Target, a Streptomyces RelE/ParE family toxin from a type II toxin-antitoxin system: MTMRIAYTPAADAELRGLTPERRKEFDRDMAVLARAPYGCGSSPVRGERDRRDATVANIAFITYLVSEAVLTVTVVKAVRLP

Starting antibody Fv, heavy and light variable domains: VH: QVQLQESGPGLVAPSQSLSITCTVSGFSLTSSRVNWVRQPPGKGLEWLGMINSDGYTAYNSALKSRLSISKDNSKSQVFLKMNSLHTDDTARYYCARFFSVGKNYWGQGTTLTVSS VL: DIVLTQSPASLSASVGETVTITCRASGNIENVLAWYQQKQGKSPQLLVYSADYLADGVPSRFSGSGSGTQYSLKINSLQPEDFGSYYCQHDLYDISTFGGGTKLEIK

Modelled complex:
Amino acid sequence: MTMRIAYTPAADAELRGLTPERRKEFDRDMAVLARAPYGCGSSPVRGERDRRDATVANIAFITYLVSEAVLTVTVVKAVRLP
Amino acid sequence: QVQLQESGPGLVAPSQSLSITCTVSGFSLTSSRVNWVRQPPGKGLEWLGMINSDGYTAYNSALKSRLSISKDNSKSQVFLKMNSLHTDDTARYYCARFFSVGKNYWGQGTTLTVSS
Amino acid sequence: DIVLTQSPASLSASVGETVTITCRASGNIENVLAWYQQKQGKSPQLLVYSADYLADGVPSRFSGSGSGTQYSLKINSLQPEDFGSYYCQHDLYDISTFGGGTKLEIK
Repeated sequence: MTMRIAYTPAADAELRGLTPERRKEFDRDMAVLARAPYGCGSSPVRGERDRRDATVANIAFITYLVSEAVLTVTVVKAVRLP
Repeated sequence: QVQLQESGPGLVAPSQSLSITCTVSGFSLTSSRVNWVRQPPGKGLEWLGMINSDGYTAYNSALKSRLSISKDNSKSQVFLKMNSLHTDDTARYYCARFFSVGKNYWGQGTTLTVSS
Repeated sequence: DIVLTQSPASLSASVGETVTITCRASGNIENVLAWYQQKQGKSPQLLVYSADYLADGVPSRFSGSGSGTQYSLKINSLQPEDFGSYYCQHDLYDISTFGGGTKLEIK
């Protein structure tokens, strides 16, 4: 089941630093993550099943929350990789 | 660019221990998982284990008693150790960064021969 | 404890044919399945990820499909450079496993 993707203002601000080309690649891989938010090489943060870290397309390291109740993946932190 | 490179002893006697180092560049071990995979000559790929960004490890259950994976984040190195080697442990050993989202990266592998 | 069973173990086919390789999982792997091609003496190369997404640079004659426990890799119009070994892989949660492999030979 594919989840919606939402970004906090802090995550949005960091991701605005991407070039249009790299943002397109990032968005493509986020869509894949939203299909399987507990897979795709992601890891739980401090044992919390629904708070996860992942590296997306070698473009950004993200922390995101999975809410099955509202079918939403919320990116709460992003750090662009060099 | 992302790179992984394995280095190991090449030839080891049975009952001894293996130590292989994976040196990475182009990414941080504090934000990525690294996997170990081996392939015996003429045979398939076998996942050995992994180390997460926070240092958590998981292993192939059939080999778990003989394996240890560790890392040094500051040196960008991941270590695979395997005890009590058998001739069946002869294989090419890879470190890899699996990214079923987007890209994944493999080292070139290093060959281990276990022979008396 | 997820086991991936690939079939066939080996396959002979002619250039221009279409072939299908299957991978069956012992439990639901939620489309977290990849396909690799490996030429002798080389590292595996990613073909398909997340069941049906084509990796960058992979020719469109390759396609993946499936869901749940049943997955396939299809190669249309087989070319000489397509023979080698093929592996499926799952990477769900913290555990990864590979299928047993399929050796694809020309003829």

The site spans a helix carrying Glu25, Asp29, Val32 and Arg35, a stretch from Tyr38 through Arg49, and a strand from Arg52 to Val56, with Asn58, Phe61 and Val79 nearby. Numbering is sequential along each chain. Binder residues are marked heavy or light, and unmarked residues are the target's. Every structure and binding outcome here is computed rather than measured.

## Round 1: heavy N52F, light Y53Q

By the model's reckoning, this variant is a weaker binder than the starting design. Heavy Asn52 hydrogen-bonds to Ser43, which a phenyl ring cannot do, and light Tyr53 lies against Val32 and Arg35, where glutamine offers less surface. The variant has no reliable pose, so either explanation is an inference.

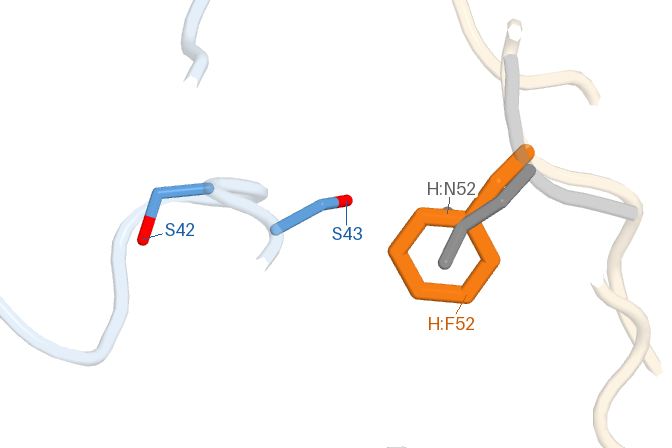
Heavy N52F near Ser42 and Ser43, overlaid on the earlier pose, with the old side chain gray, the new one orange and target residues blue. These views use one predicted model apiece and draw its polar contacts as dashes; the text follows the consensus of the predictions, so the two can differ.

## Round 2: heavy S32R, heavy G102V

With these substitutions, predicted binding goes down. Heavy Ser32 only grazes Thr55, and heavy Gly102 only grazes Asp29. Larger residues may crowd the site or strain the loops, but the model cannot place the variant with confidence.

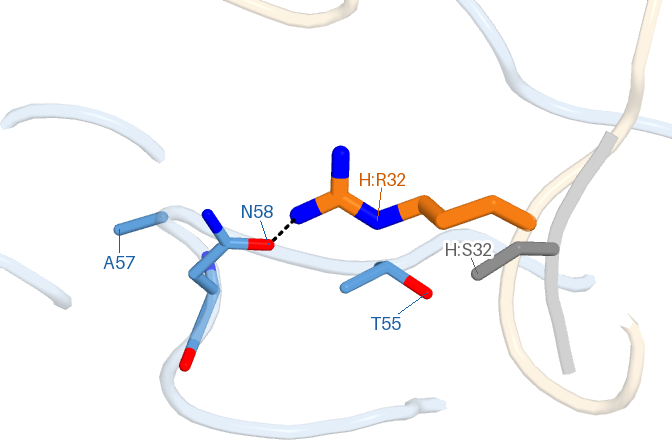
Heavy S32R with Thr55, Ala57 and Asn58.

## Round 3: heavy V101G, light Y93F

This variant is predicted to bind the target worse. Glycine removes the heavy Val101 side chain that rests on Asp29 and may loosen CDR-H3. Phenylalanine keeps the ring that light Tyr93 sets against Tyr38 but drops its hydroxyl. No dependable pose shows which matters.

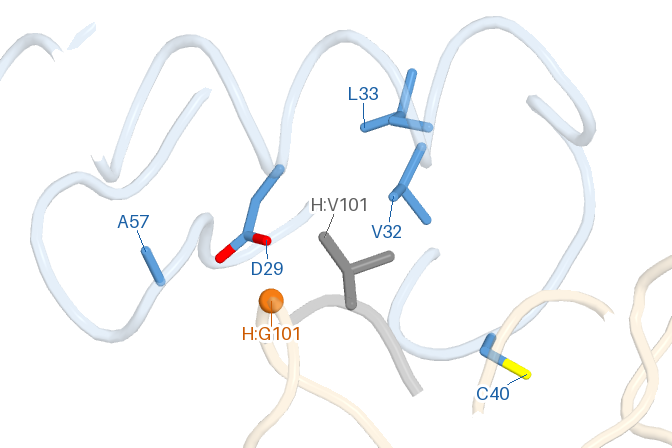
Heavy V101G with Asp29, Val32 and Leu33.

## Round 4: heavy S31R, heavy S32A

Placed in the running best, this pair shifts predicted binding favorably, and both are carried forward. Heavy Arg31 keeps the serine's backbone hydrogen bond to Thr55 and its contact with Phe61, and also reaches Val79, plausibly using its long aliphatic stem. Heavy residue 32 stays peripheral, brushing Phe61 in place of Thr55, while heavy Ser53 gains contact with Phe61.

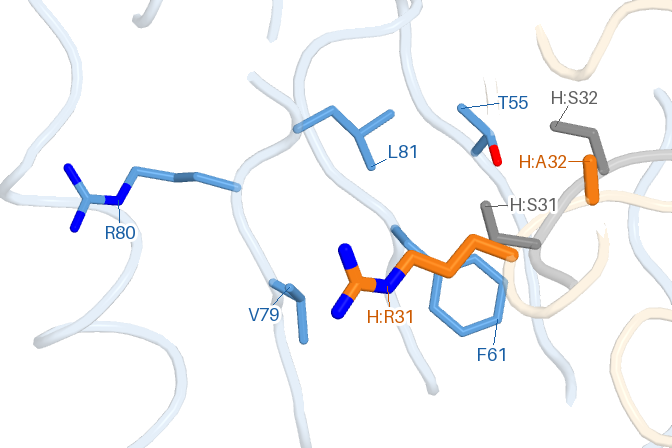
Heavy S31R and S32A with Thr55, Phe61 and Val79.

## Round 5: light S50W, light Y53N

The model rates this variant a far weaker binder than the running best. Light Ser50 sits at the edge of Val32 and Arg35, where tryptophan may not fit, and asparagine gives up the light Tyr53 ring covering those same residues. The pose is uncertain, though this is another setback that involves losing that ring.

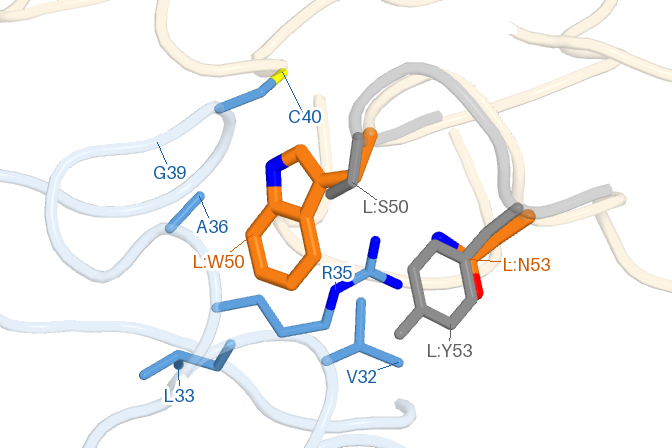
Light S50W and Y53N with Val32, Arg35 and Ala36.

## Round 6: heavy R31G, light V32F

If these substitutions are applied, binding is expected to fall sharply. Glycine strips away the heavy Arg31 side chain lying on Phe61 and Val79. Light Val32 sits against Gly39, perhaps too close to the target backbone to admit a ring. Without a trustworthy pose, both remain possibilities.

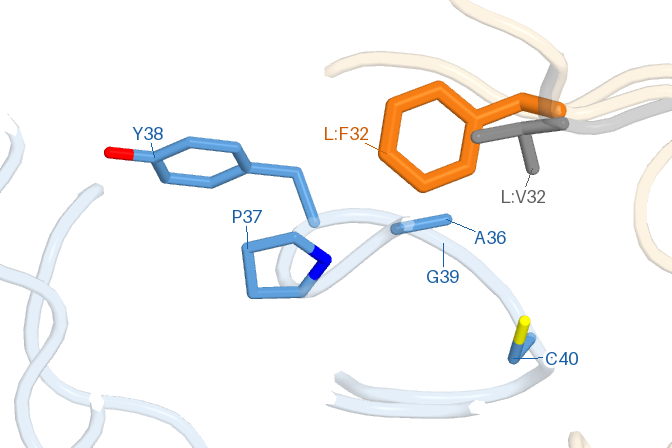
Light V32F overlaid on the earlier pose, with Tyr38, Gly39 and Cys40.

## Round 7: light N31L, light D94S

Here the prediction is much poorer binding. Light Asn31 hardly meets Arg35, while light Asp94 rests on Pro44. Losing an acid near the target's arginines could be costly, but the variant has no settled pose and the old contacts do not explain so large a drop.

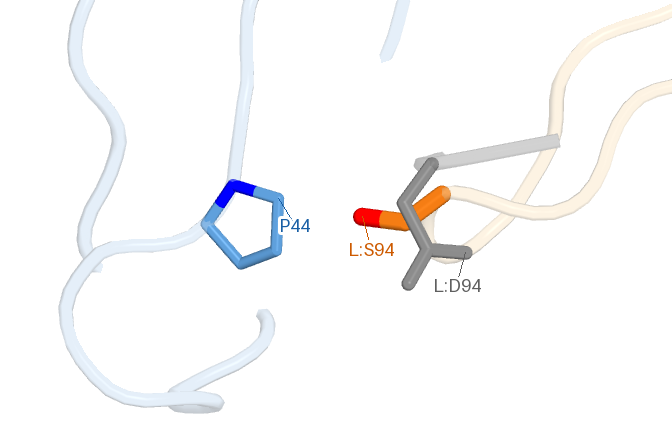
Light D94S with Pro44.

## Round 8: heavy R33Q, heavy F99S

Together these move predicted binding upward, and both join the running best. Heavy Arg33 hydrogen-bonds to Ser43 and the Ser42 backbone; the shorter glutamine instead lies against Gly41 and bonds to its backbone. Heavy Phe99, by now only skimming Cys40 and Gly41, becomes a serine that contacts Thr55.

Heavy Ser100 gains contact with Cys40 and a backbone-to-backbone hydrogen bond with Thr55, and heavy Tyr56 meets Pro44. Less bulk may let CDR-H3 settle against the target strand.

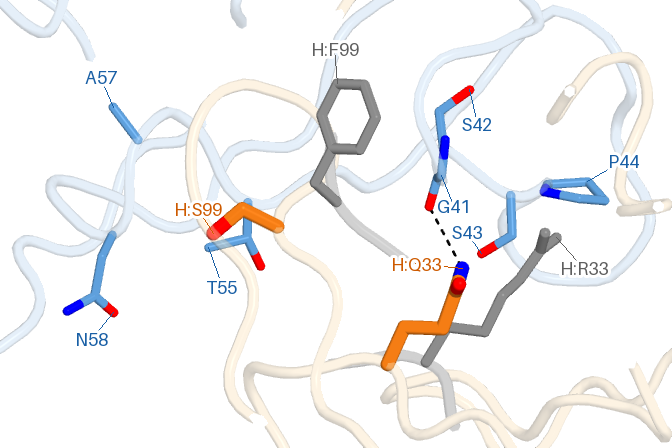
Heavy F99S and R33Q with Gly41, Ser42, Ser43 and Thr55.

## Round 9: heavy R97K, light D94Y

As modelled, this variant is a much weaker binder than the running best. Heavy Lys97 preserves the arginine's hydrogen bond to Asn58. Light Tyr94 still touches Pro44 but forfeits the salt bridge that the aspartate now makes with Arg52. The bond from heavy Gln33 to Gly41 and the contact of light Val32 with Cys40 also disappear. Read alongside round 7, this suggests that the charge of light Asp94 matters.

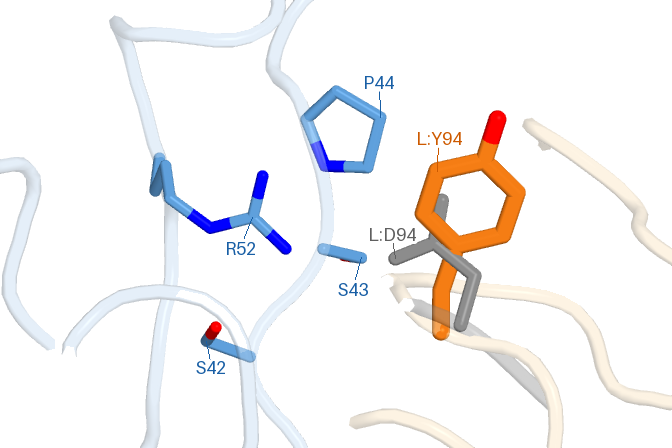
Light D94Y with Pro44 and Arg52.

## Round 10: heavy S100D, light Y93K

Applying this pair lowers predicted binding. Heavy Asp100 touches Thr55 but loses the serine's hydrogen bonds there and its contact with Cys40; heavy Val101 takes over the backbone pairing. Light Lys93 keeps the backbone bond to Tyr38 without the ring's packing. Likely costs are an acid beside the target backbone and a positive charge near Arg49 and Arg52.

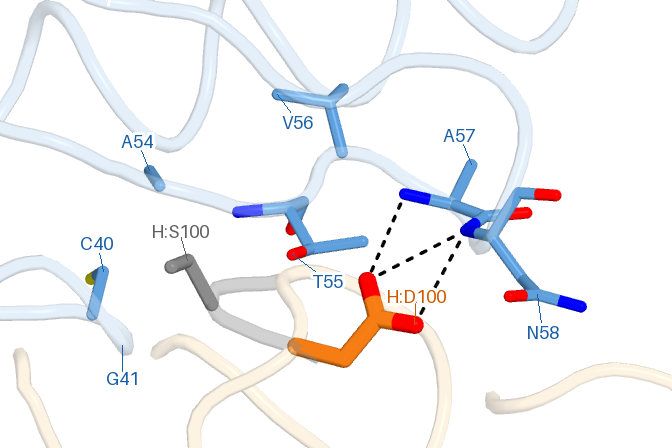
Heavy S100D with Cys40, Thr55 and Val56.

## Round 11: light S50N, light D56Y

This variant is expected to bind about as well as the running best, and it is not kept. Light residue 50 trades a backbone hydrogen bond to Arg35 for contact with Val32. Light Tyr56 makes no lasting contact, giving up the aspartate's salt bridge to Arg28 but also its unfavorable closeness to Glu25. Elsewhere, gains at Gly47, Arg49 and Arg52 accompany losses at Cys40 and Gly41, and these exchanges may cancel.

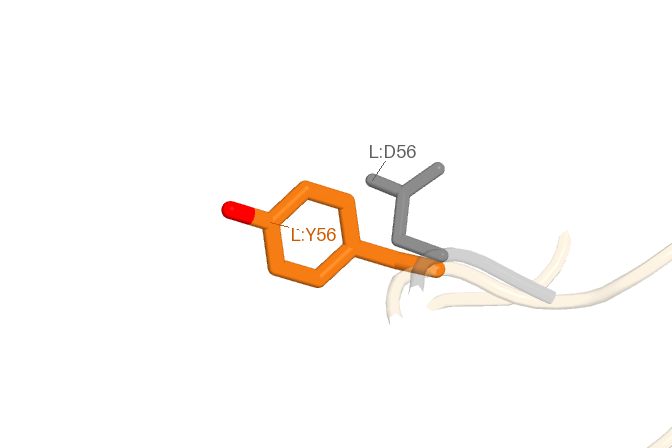
Light D56Y, with the old binder overlaid on the new pose and no target residue near enough to draw.

## Round 12: heavy N52L, light N31Q

Introduced into the running best, these substitutions cut predicted binding sharply. Heavy Asn52 now hydrogen-bonds to both Ser43 and the Pro44 backbone, and leucine is similar in size but cannot make those bonds. Light Asn31 is only marginally in contact with Arg35. The pose is unresolved, but as in round 1, a nonpolar heavy residue 52 is a reasonable suspect.

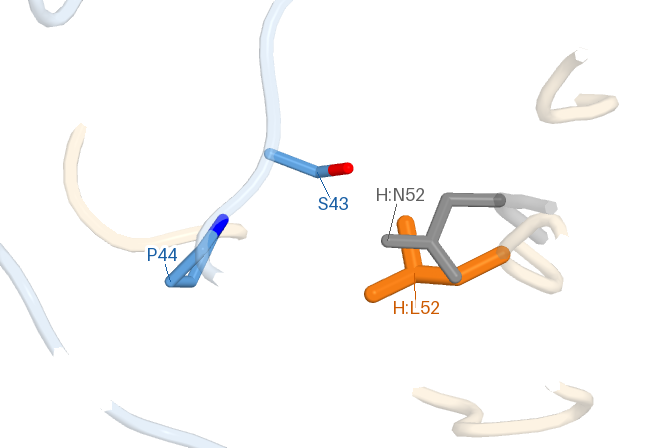
Heavy N52L with Ser43 and Pro44.

## Round 13: heavy S100T

By the model's reckoning, this variant is a stronger binder, and it becomes the running best. Heavy Thr100 retains the serine's hydrogen bonds to Thr55 and contact with Cys40, and adds a backbone bond to Cys40. Threonine keeps the hydroxyl, and its branching may steady an extended backbone.

Further off, heavy Tyr56 reaches Gly47 and light Tyr93 reaches Arg49 and Arg52, while heavy Val101 leaves Val56 and light Val32 leaves Gly39 and Cys40. The gain belongs to this one substitution, though its mechanism need not be local.

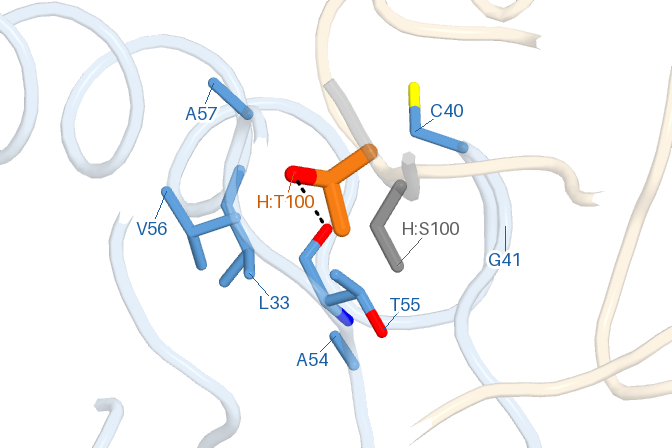
Heavy S100T with Cys40, Thr55 and Val56.

## Round 14: light L92D, light Y93D

With both aspartates in place, predicted binding goes up, and they are carried forward. Light Asp93 loses the tyrosine's packing on Tyr38 and Arg49, but keeps the backbone hydrogen bonds and forms salt bridges with Arg49 and Arg52. Light residue 92 remains on the fringe of Tyr38 and now of Arg49. Charge complementarity is the likely benefit, consistent with the lysine in round 10.

Heavy Gln33 and Arg97 gain bonds to the backbone of Ser42 and Ala57 respectively, while heavy Thr100 lets go of Cys40.

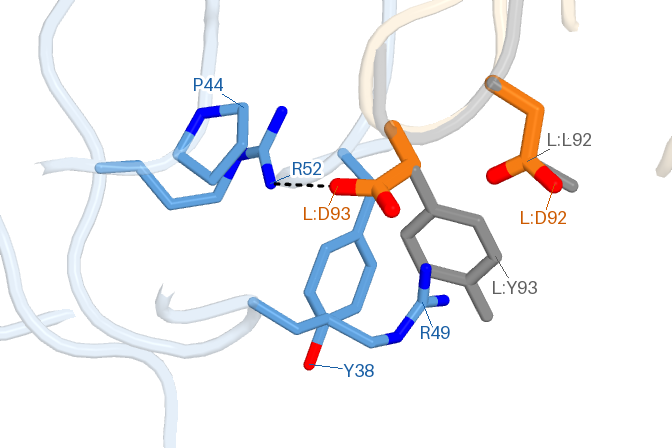
Light Y93D and L92D with Tyr38, Arg49 and Arg52.

## Round 15: heavy A32Y, heavy F98Y

The computed result for this pair is poorer binding. Heavy Tyr32 presses on Thr55 and Leu81, where alanine only brushes Thr55 and Phe61, and heavy residue 98 loses its faint contact with Gly41. Heavy Ser53 loses its bond to Asp53, and heavy Arg97 and Lys103 both disengage from Ala57. Bulk at heavy position 32 may displace its neighbors, which would also fit round 2.

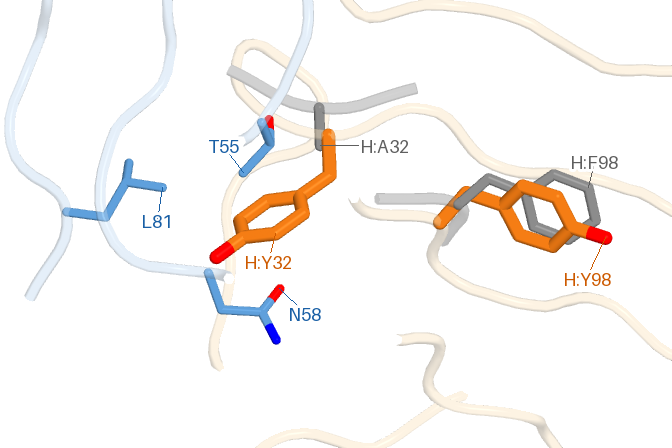
Heavy A32Y and F98Y with Thr55, Asn58 and Leu81.

## Round 16: heavy F98Y, light A55M

Placed in the running best, this pair shifts predicted binding favorably and is kept. Heavy Tyr98 skims Cys40 and Thr55 as well as Gly41, and light residue 55 has no steady target contact before or after. Heavy Ser99 gains Ala57 and heavy Thr100 gains Asp29, while hydrogen bonds from heavy Arg31 to Thr55 and heavy Tyr105 to Asn58 are lost. These contacts do not clearly explain the gain, but tolerance of heavy Tyr98 here points to heavy Tyr32 as the liability in round 15.

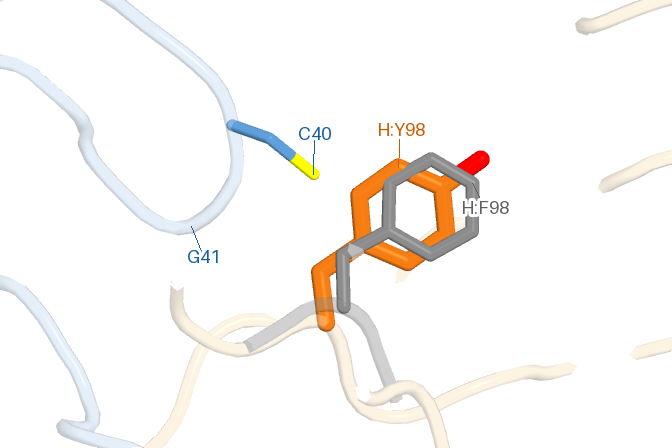
Heavy F98Y with Cys40 and Gly41.

## What the target favors

The round 16 design is the overall best, predicted to bind far better than the start and with a confidently modelled interface. It carries heavy S31R, S32A, R33Q, F98Y, F99S and S100T, and light A55M, L92D and Y93D.

Its sequence: VH: QVQLQESGPGLVAPSQSLSITCTVSGFSLTRAQVNWVRQPPGKGLEWLGMINSDGYTAYNSALKSRLSISKDNSKSQVFLKMNSLHTDDTARYYCARYSTVGKNYWGQGTTLTVSS VL: DIVLTQSPASLSASVGETVTITCRASGNIENVLAWYQQKQGKSPQLLVYSADYLMDGVPSRFSGSGSGTQYSLKINSLQPEDFGSYYCQHDDDDISTFGGGTKLEIK

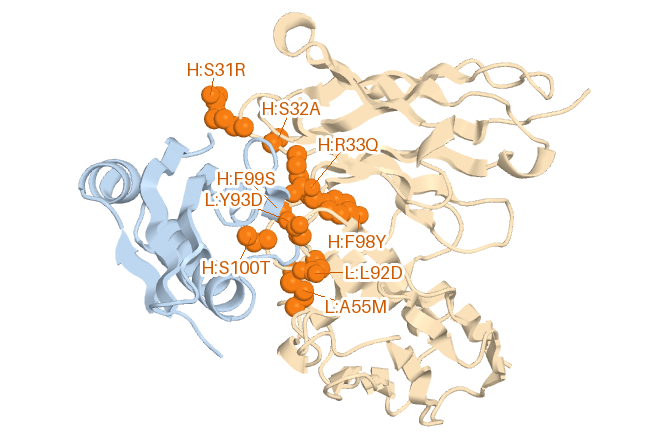
The final complex, with the target pale blue, the binder pale orange and side chains that differ from the start as orange spheres.

The predictions favor compact polar residues at the center: heavy Gln33 bonding to the Gly41 and Ser42 backbone, heavy Asn52 to Ser43 and Pro44, and heavy Ser99 and Thr100 lying along Thr55 to Ala57. Only the threonine's benefit is shown in isolation; the other preferences are inferred from paired substitutions and contacts.

Around that center, they favor acids at light 93 and 94 near Arg49 and Arg52, a long side chain at heavy 31 over Phe61 and Val79, and an aromatic ring at light 53 against Arg35. Heavy Arg97 holds Ala57 and Asn58, while heavy Val101 and Lys103 meet the helix, the lysine pairing with Glu25 and Asp29.

The predictions argue against bulk at heavy 32, nonpolar residues at heavy 52, an acid at heavy 100, a base at light 93, and giving up light Tyr53 or light Asp94.